# A minibinder against RraA

Our target was the ribonuclease E activity regulator RraA from Sphingomonas adhaesiva, with this sequence: MSVPESIATSTADLFDADPSGVAVCALPFIDYGGRARFRGPCSTLVASDDPSAIAQAVSEPGEGRVLVIDGLAVADCACLGDMLGRRAVDNGWAGVVVAGLVRDSAALAALPLGVRALGTTARRPFGRDGGAARDVSVNLGGVTFEPGLTVVADEDAVIALRRSETDRCRP

We began with this 69-residue minibinder: SLERELEAAGLEPVEEEEDDGRYRRYRFNKKDPRERKLLVQLMIFLYKNGIKFSVSLEDGQYVLRYEVQ

Predicted starting complex, target first:
Amino acid sequence: MSVPESIATSTADLFDADPSGVAVCALPFIDYGGRARFRGPCSTLVASDDPSAIAQAVSEPGEGRVLVIDGLAVADCACLGDMLGRRAVDNGWAGVVVAGLVRDSAALAALPLGVRALGTTARRPFGRDGGAARDVSVNLGGVTFEPGLTVVADEDAVIALRRSETDRCRP
Amino acid sequence: SLERELEAAGLEPVEEEEDDGRYRRYRFNKKDPRERKLLVQLMIFLYKNGIKFSVSLEDGQYVLRYEVQ
């Protein structure tokens, strides 16, 4: 069953329904995307100054997932711009949450994609030193993002839904 | 410099008793866009210099706690 974004349960309502089951990410994200509200199972990435890992990730079938990027290692460069944002849309990603910077913000805002990031820069990475890690645990803002956890973003927060005993029994 | 920008915004590191000289804290008003930008700049600076830090939210403020080297 598909629930339209405008009537989906908000982060605040999800928290009120199960406060111990909701981890609220304590980072000052800014909405750079064309979708203010998005959700999906997460896929994680620790970025390096070699941009190929992010490009590879958004080139995979997104299947409605949210890509959570720890971009602090590439602190002065954008992890995402218009080309990779368009690719994420084309491959069915629901959104991208970046602990780091983005660029091409006007273009990103026109995409039907959720984008959360900490700021913008004109710079892009040029490195080739490979150090990226895909689908590992990522610790951001007091939240441990594990691949497969549901991430929910709206105007109030970015949250992760913790697995419960009941949820662990569901395939 | 980032340190001068923080001072100009009236932000300075504090030590609480539990920090025992090993940590310092900055507090940033969640509702102030300038302070949020400074928080992000400081996070990036600390990361690039290999300084461990954490960010939490307390009483409407982002609290950045970092190790003194």
């Amino acid at each position: 069953m598909s629930v339209p974004e405008s009537i989906a349960t908000s982060t605040a309502d999800l928290f009120d329904a199960d406060p111990s089951g909701v981890a609220v990410c304590a980072l000052p994200f800014i909405d750079y995307g064309g979708r203010a509200r998005f959700r999906g199972p997460c896929s994680t990435l620790v970025a390096s100054d070699d941009p190929s890992a992010i490009a590879q990730a958004v080139s995979e079938p997104g299947e409605g997932r949210v890509l959570v990027i720890d971009g602090l290692a590439v602190a002065d460069c954008a992890c995402l711009g218009d080309m990779l944002g368009r690719r994420a849309v084309d491959n069915g990603w629901a959104g991208v949450v970046v602990a780091g910077l983005v660029r091409d913000s006007a273009a990103l805002a026109a995409l039907p994609l959720g984008v959360r990031a900490l700021g913008t820069t004109a710079r892009r990475p040029f490195g080739r030193d490979g150090g990226a890690a895909r689908d590992v645990s990522v610790n951001l803002g007091g939240v441990t993002f594990e691949p497969g956890l549901t991430v929910v973003a709206d105007e109030d927060a970015v949250i992760a839904l913790r697995r419960s005993e009941t949820d662990r029994c569901r395939p | 410099s980032l340190e001068r920008e923080l001072e100009a915004a009236g932000l300075e590191p504090v030590e609480e008793e539990e920090d025992d000289g090993r940590y310092r804290r900055y507090r940033f008003n969640k509702k102030d866009p300038r302070e949020r930008k400074l928080l992000v700049q400081l996070m990036i600076f600390l990361y690039k210099n290999g300084i461990k830090f954490s960010v939490s939210l307390e009483d409407g403020q982002y609290v950045l706690r970092y190790e003194v080297q």

The site was a patch of loops on the target, including A26, L27 and P28 in one stretch, L72, A73 and A75 in another, and L101 and L118. The binder met it with helix 2 and strands 2 and 3. All structures and binding effects here were computed and would need experiments to confirm them. Each trial was built on, and compared with, the best design so far.

## Helix 2 at the target's P28

Let's start with R36→Y, which changed a helix 2 arginine resting against the target's P28. Predicted binding was weaker, and the variant had no reliable placement on the target. A rigid ring may have fitted less easily than the flexible arginine, but there were no trustworthy contacts to confirm that.

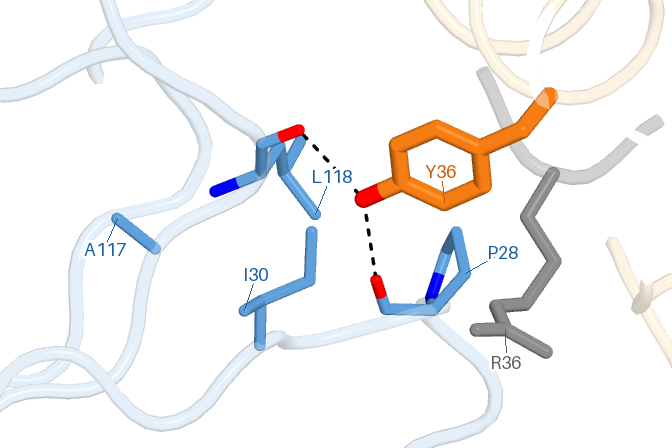
R36→Y near target P28, I30, A117 and L118, with the old side chain gray, the new one orange and target residues blue. The close-ups each come from a single predicted structure, whose polar contacts are dashed; the text goes by what most predictions agree on, which may be fewer bonds.

One turn along, the binder's L39 also lay against P28, and trial 2 made L39→K. The predicted effect was strongly negative. Again no dependable pose emerged; plausibly, a charge was costly where leucine had covered the nonpolar proline ring.

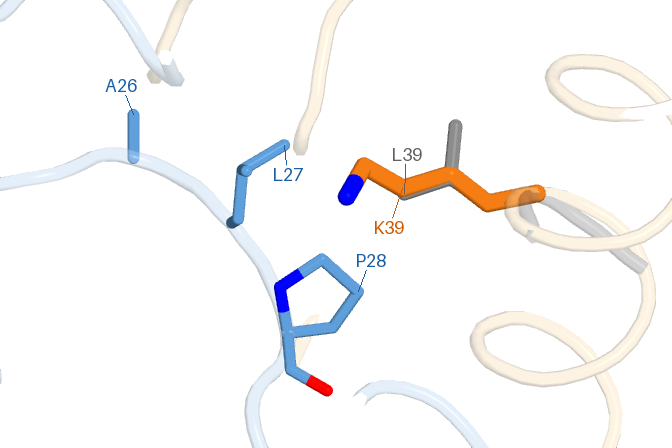
L39→K, laid onto the earlier design's pose, with target A26, L27 and P28.

Trial 3 paired L39→Y, at that same P28 contact, with V55→L, where the strand 2 valine met the target's L27. The pair was predicted to bind worse, and its position was uncertain. Either larger side chain might have crowded the interface. The starting design remained the best design so far.

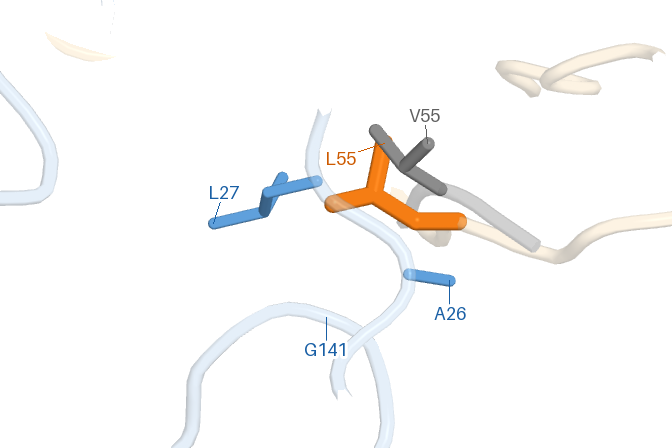
V55→L, laid onto the earlier design's pose, with target A26, L27 and G141.

## Helix 2 at the target's A75 and L101

Farther along the helix, I44 sat against the target's A75 and L101. Trial 4 made I44→F, which was predicted to strengthen binding greatly, and this became the best design so far. Phenylalanine kept those partners and also reached L72, although the binder's K48 lost touch with A75. The broad ring probably filled this hydrophobic patch more completely.

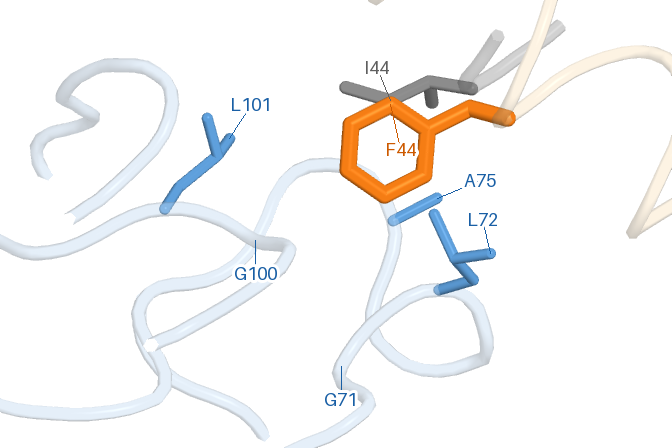
I44→F with target G71, L72, A75, G100 and L101.

## The strands at the target's A26 to P28

Trial 5 combined E7→A, at a helix 1 position with no lasting target contact, and L57→E, where the strand 2 leucine only grazed the target's A26. Predicted binding was stronger, so both mutations were carried forward. Neither residue gained a contact, but the binder's Y62 now formed a hydrogen bond to the backbone of target L27. That suggested an indirect benefit, though this trial alone could not assign it to either mutation.

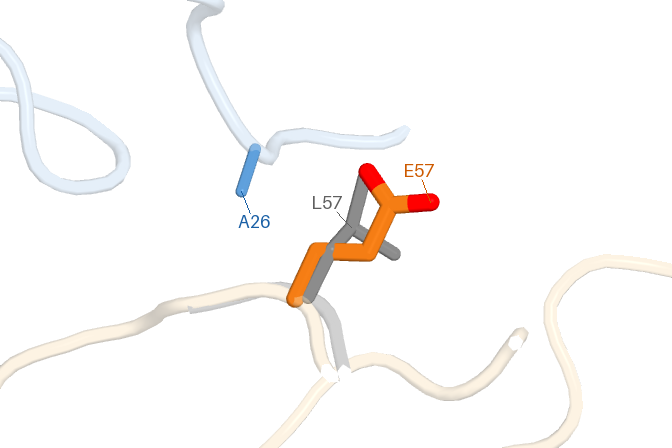
L57→E beside target A26.

What about Y62 itself? Besides making that bond, this strand 3 tyrosine lay across the target's A26, L27 and P28. Trial 6, Y62→L, was expected to be a weaker binder. Leucine still met A26 and P28 but lost both the packing and the bond with L27, so it probably covered too little of the loop.

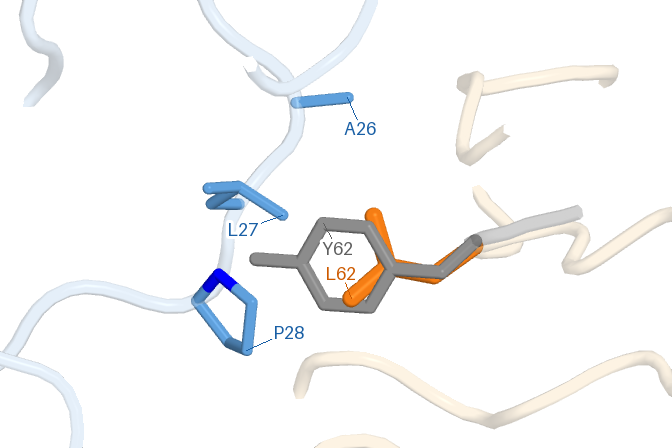
Y62→L with target A26, L27 and P28.

Trial 7 changed that tyrosine with Y62→W and altered another P28 partner with L39→I. The pair was predicted to bind much worse. Tryptophan spanned the same stretch without the L27 bond, and isoleucine scarcely reached P28, while the binder's R36 gained a hydrogen bond to the backbone of target F29. Looser packing at 39, the bulkier ring at 62, or both could have been responsible.

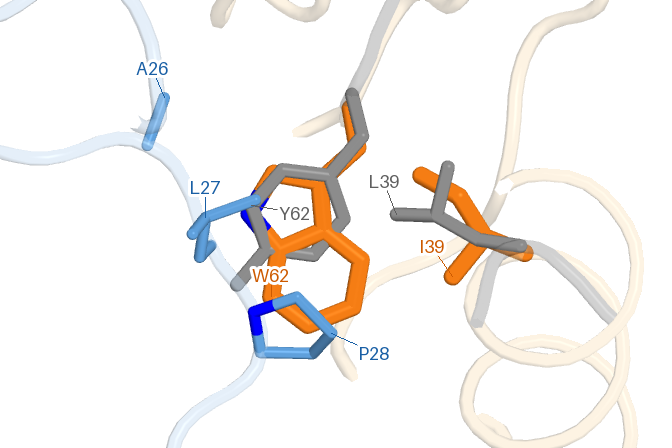
Y62→W and L39→I with target A26, L27 and P28.

Next came S56→T, at a strand 2 serine that just brushed the target's A26. Predicted binding was essentially unchanged, and the mutation was not kept. Threonine made the same glancing contact, so its extra methyl group apparently had little to do.

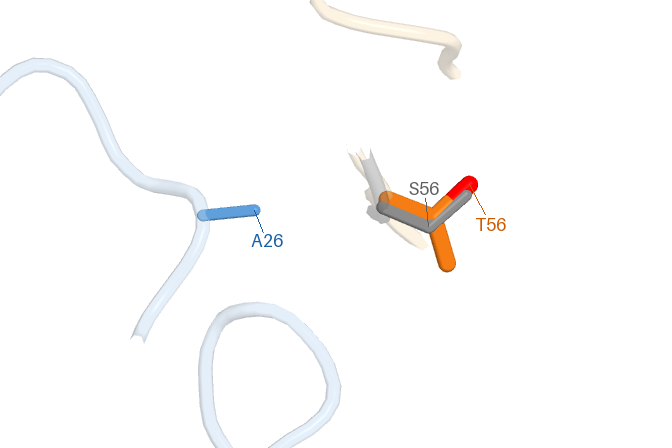
S56→T beside target A26.

Trial 9 revisited that serine with S56→L and added Y62→F, removing the hydroxyl from the ring over A26, L27 and P28. The predicted effect was about neutral, and neither mutation was retained. Leucine lightly touched the target's A26 and G142. Phenylalanine preserved the ring's packing but lost the L27 bond, while the binder's R36 bonded to the backbone of target F29. The ring may have mattered more than its hydroxyl, or the new contacts may have compensated.

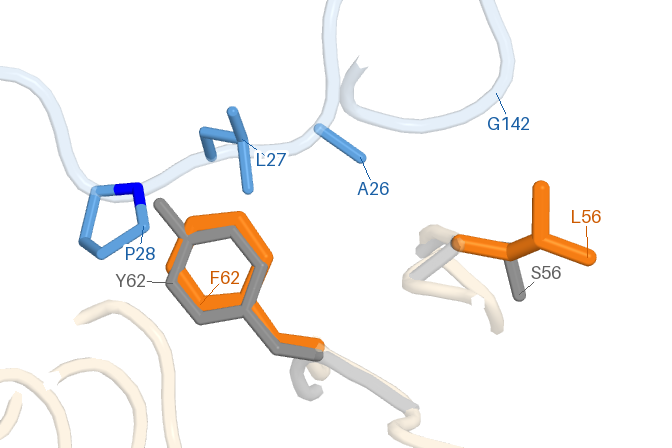
Y62→F and S56→L with target A26, L27, P28 and G142.

## An outer loop and the aromatic contacts

Trial 10, E12→H, changed a binder loop residue that had no regular partner on the target. Predicted binding stayed about level, so E12 remained. Histidine found no partner either, as might be expected away from the interface.

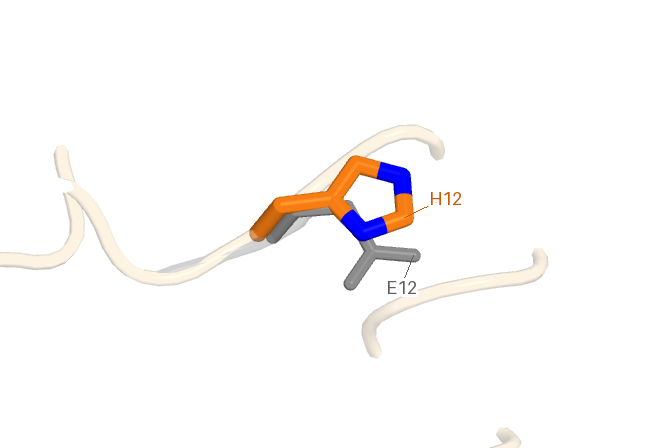
E12→H, with no target residue close enough to draw.

Trial 11 made F44→M and Y62→F. At this point F44 contacted the target's L72, A75, G100 and L101, while Y62 held A26 to P28. The combination was predicted to weaken binding. Methionine lost L72 and phenylalanine lost the L27 bond, although the binder's R36 gained hydrogen bonds to the target backbone at P28 and F29. Since Y62→F had been tolerated in trial 9, methionine was the likelier cause, but it was never tested alone.

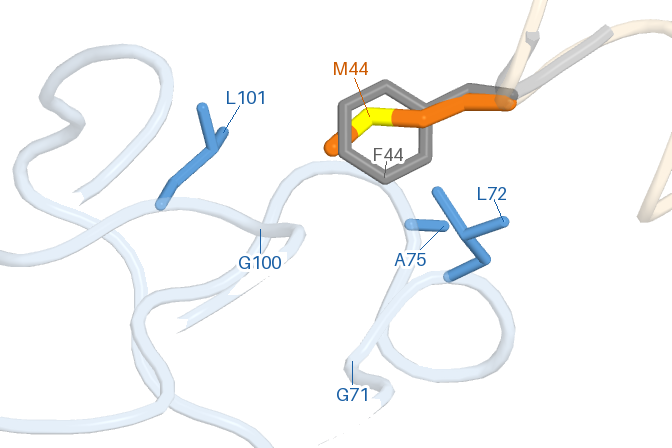
F44→M with target G71, L72, A75, G100 and L101.

Trial 12 replaced the tyrosine over A26, L27 and P28 through Y62→M. Predicted binding was far weaker. Methionine reached only P28 and made no bond to L27. As with leucine, a nonpolar chain seemed a poor substitute for a flat ring along this loop.

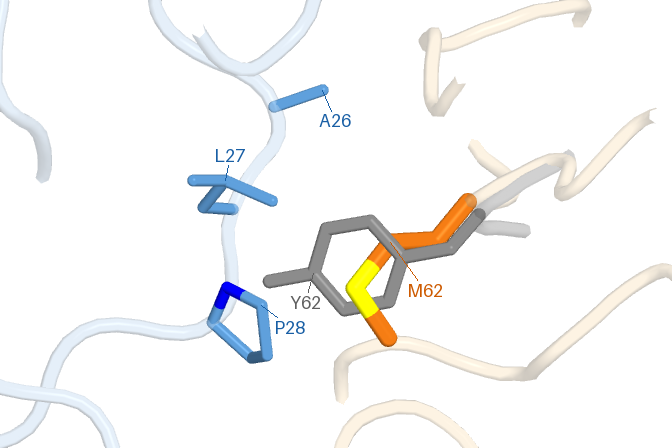
Y62→M with target A26, L27 and P28.

## Strand 2 at the target's A26

Now back to the binder's E57, which only skimmed A26. Trial 13, E57→L, restored the original leucine while leaving A7 in place. The predicted effect was negative. Leucine packed more fully against A26, yet Y62 lost its bond to the L27 backbone. This isolated position 57 and supported crediting glutamate for the gain in trial 5.

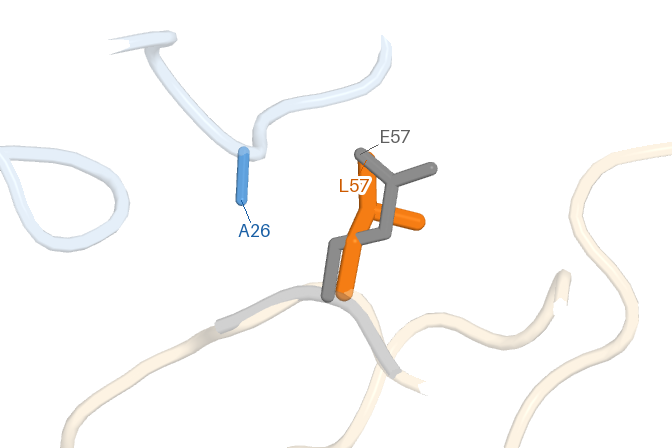
E57→L beside target A26.

Trial 14 reversed the charge at the same light contact with E57→K. This variant was predicted to bind worse. Lysine also settled against A26, and the bond from Y62 again disappeared. Perhaps side chains that leaned on A26 shifted the tyrosine's fit, whereas glutamate left it undisturbed. E57 stayed.

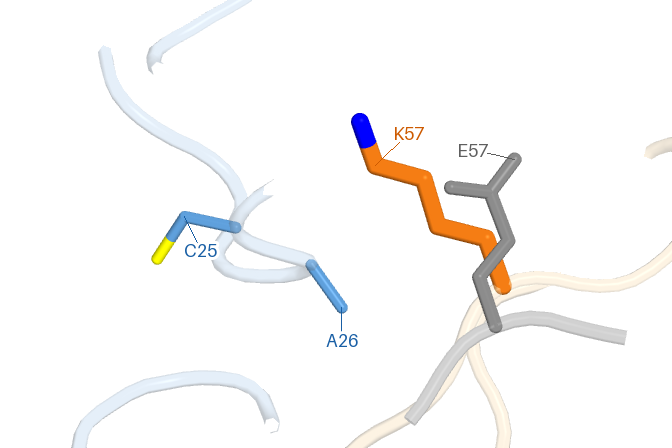
E57→K with target C25 and A26.

## The side facing the target's L72, and the binder's tail

Y47, on helix 2, rested against the target's L72 and A73. Trial 15 made Y47→K, which was predicted to strengthen binding and became the best design so far. Lysine met the same residues, so the contacts did not explain the gain. Its long hydrocarbon stem may have supplied the packing while its charged tip stayed in water.

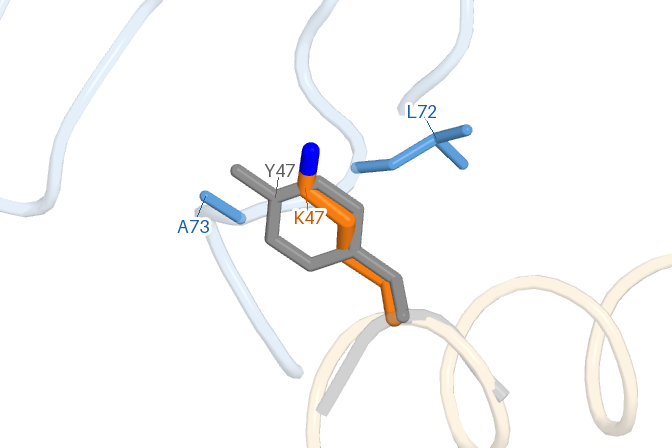
Y47→K with target L72 and A73.

Trial 16, F45→A, trimmed a helix 2 residue with no consistent target contact. Predicted binding hardly moved, and F45 was retained. Alanine made no steady contact either; although next to F44, this side chain apparently contributed little to the interface.

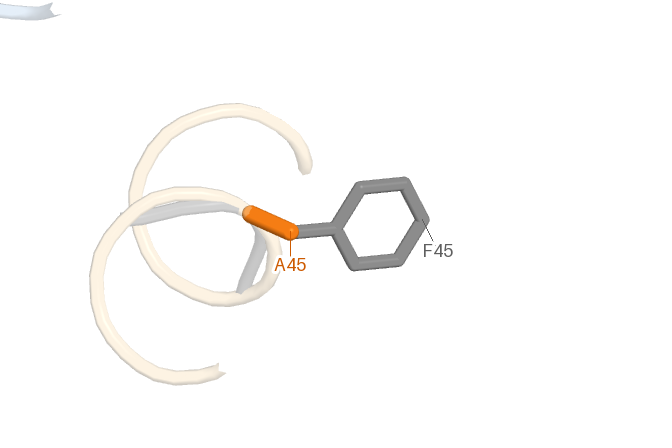
F45→A, with no target residue close enough to draw.

Trial 17 returned to the lysine on L72 and A73 with K47→L. The result was expected to be a much weaker binder. Leucine touched L72 but not A73, and a hydrogen bond between the backbones of binder V55 and target G142, present in the best design so far, was lost. Tyrosine and lysine had both reached A73, so length or a polar tip probably counted for more here than hydrophobicity alone.

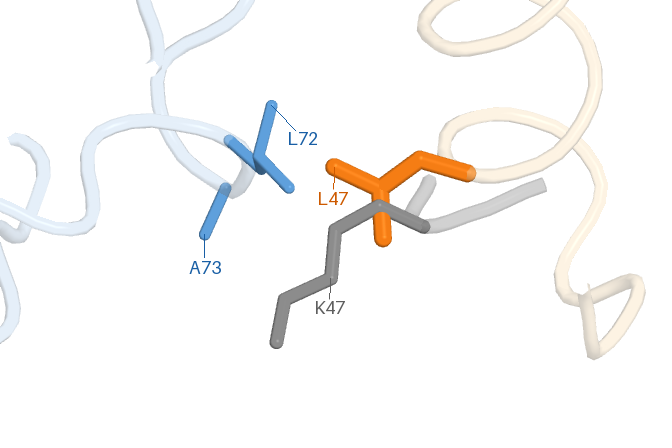
K47→L with target L72 and A73.

Trial 18 combined F44→E, at the ring contacting L72, A75, G100 and L101, with F53→L, at a strand 2 residue that grazed the target's L72. The predicted effect was strongly negative, and no convincing pose was found. Burying a carboxylate in a hydrophobic patch was a plausible cause, though F53→L could have contributed.

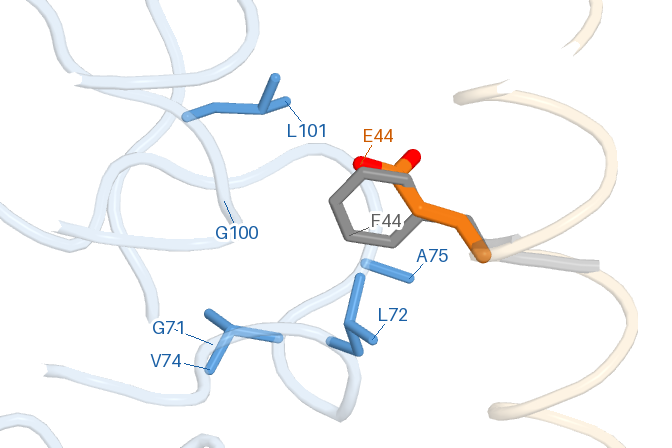
F44→E, laid onto the earlier design's pose, with target G71, L72, V74, A75, G100 and L101.

Trial 19, Q69→N, shortened the binder's terminal residue, which had no stable contact with the target. Predicted binding was much the same, and Q69 stayed. Asparagine likewise remained unengaged, which probably explained the indifference.

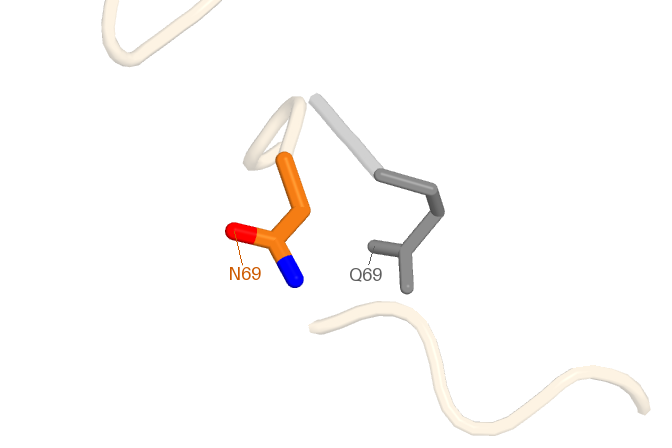
Q69→N, with no target residue close enough to draw.

## The whole interface

The best design overall came from trial 15 and carried E7→A, I44→F, Y47→K and L57→E. It was predicted to bind far better than the starting design, and its interface was modelled with confidence.

Here is its sequence: SLERELAAAGLEPVEEEEDDGRYRRYRFNKKDPRERKLLVQLMFFLKKNGIKFSVSEEDGQYVLRYEVQ

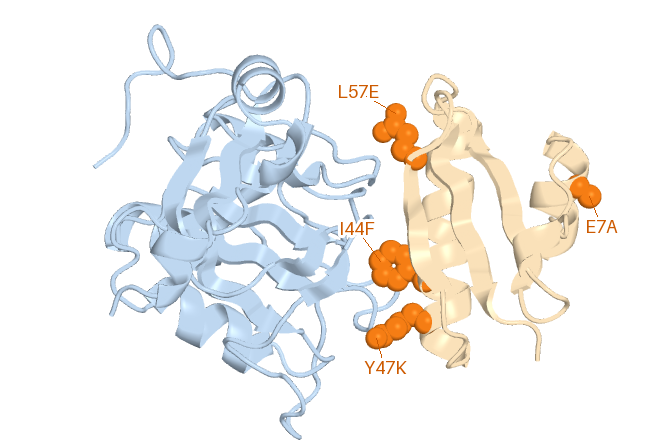
The final complex, with the target pale blue, the binder pale orange and side chains that differ from the start shown as orange spheres.

So what did this target want from a binder? The predictions favored aromatic rings at binder positions 44 and 62. F44 covered the target's L72, A75, G100 and L101, while Y62 lay along A26 to P28 and bonded to the L27 backbone. Phenylalanine at 62 was tolerated alongside S56→L. Around these rings, the binder's R36 and L39 met P28, V40 met L118, and M43 met L27 and L72, although V40 and M43 were never varied. V55 packed against L27 and paired its backbone with G142.

At the margins, the predictions favored long, polar-tipped lysine at 47 and glutamate at 57, the latter apparently supporting the bond from Y62. They argued against tyrosine at 36, lysine at 39, leucine at 47, leucine or lysine at 57, and leucine or methionine at 62. Paired mutations also cast doubt on other replacements at 39 and 44, on leucine at 53 or 55, and on tryptophan at 62. The changes tried at 12, 45, 56 and 69 made little predicted difference. Overall, the predictions favored well-fitted nonpolar packing on the target's loops, with charged side chains kept to the edges.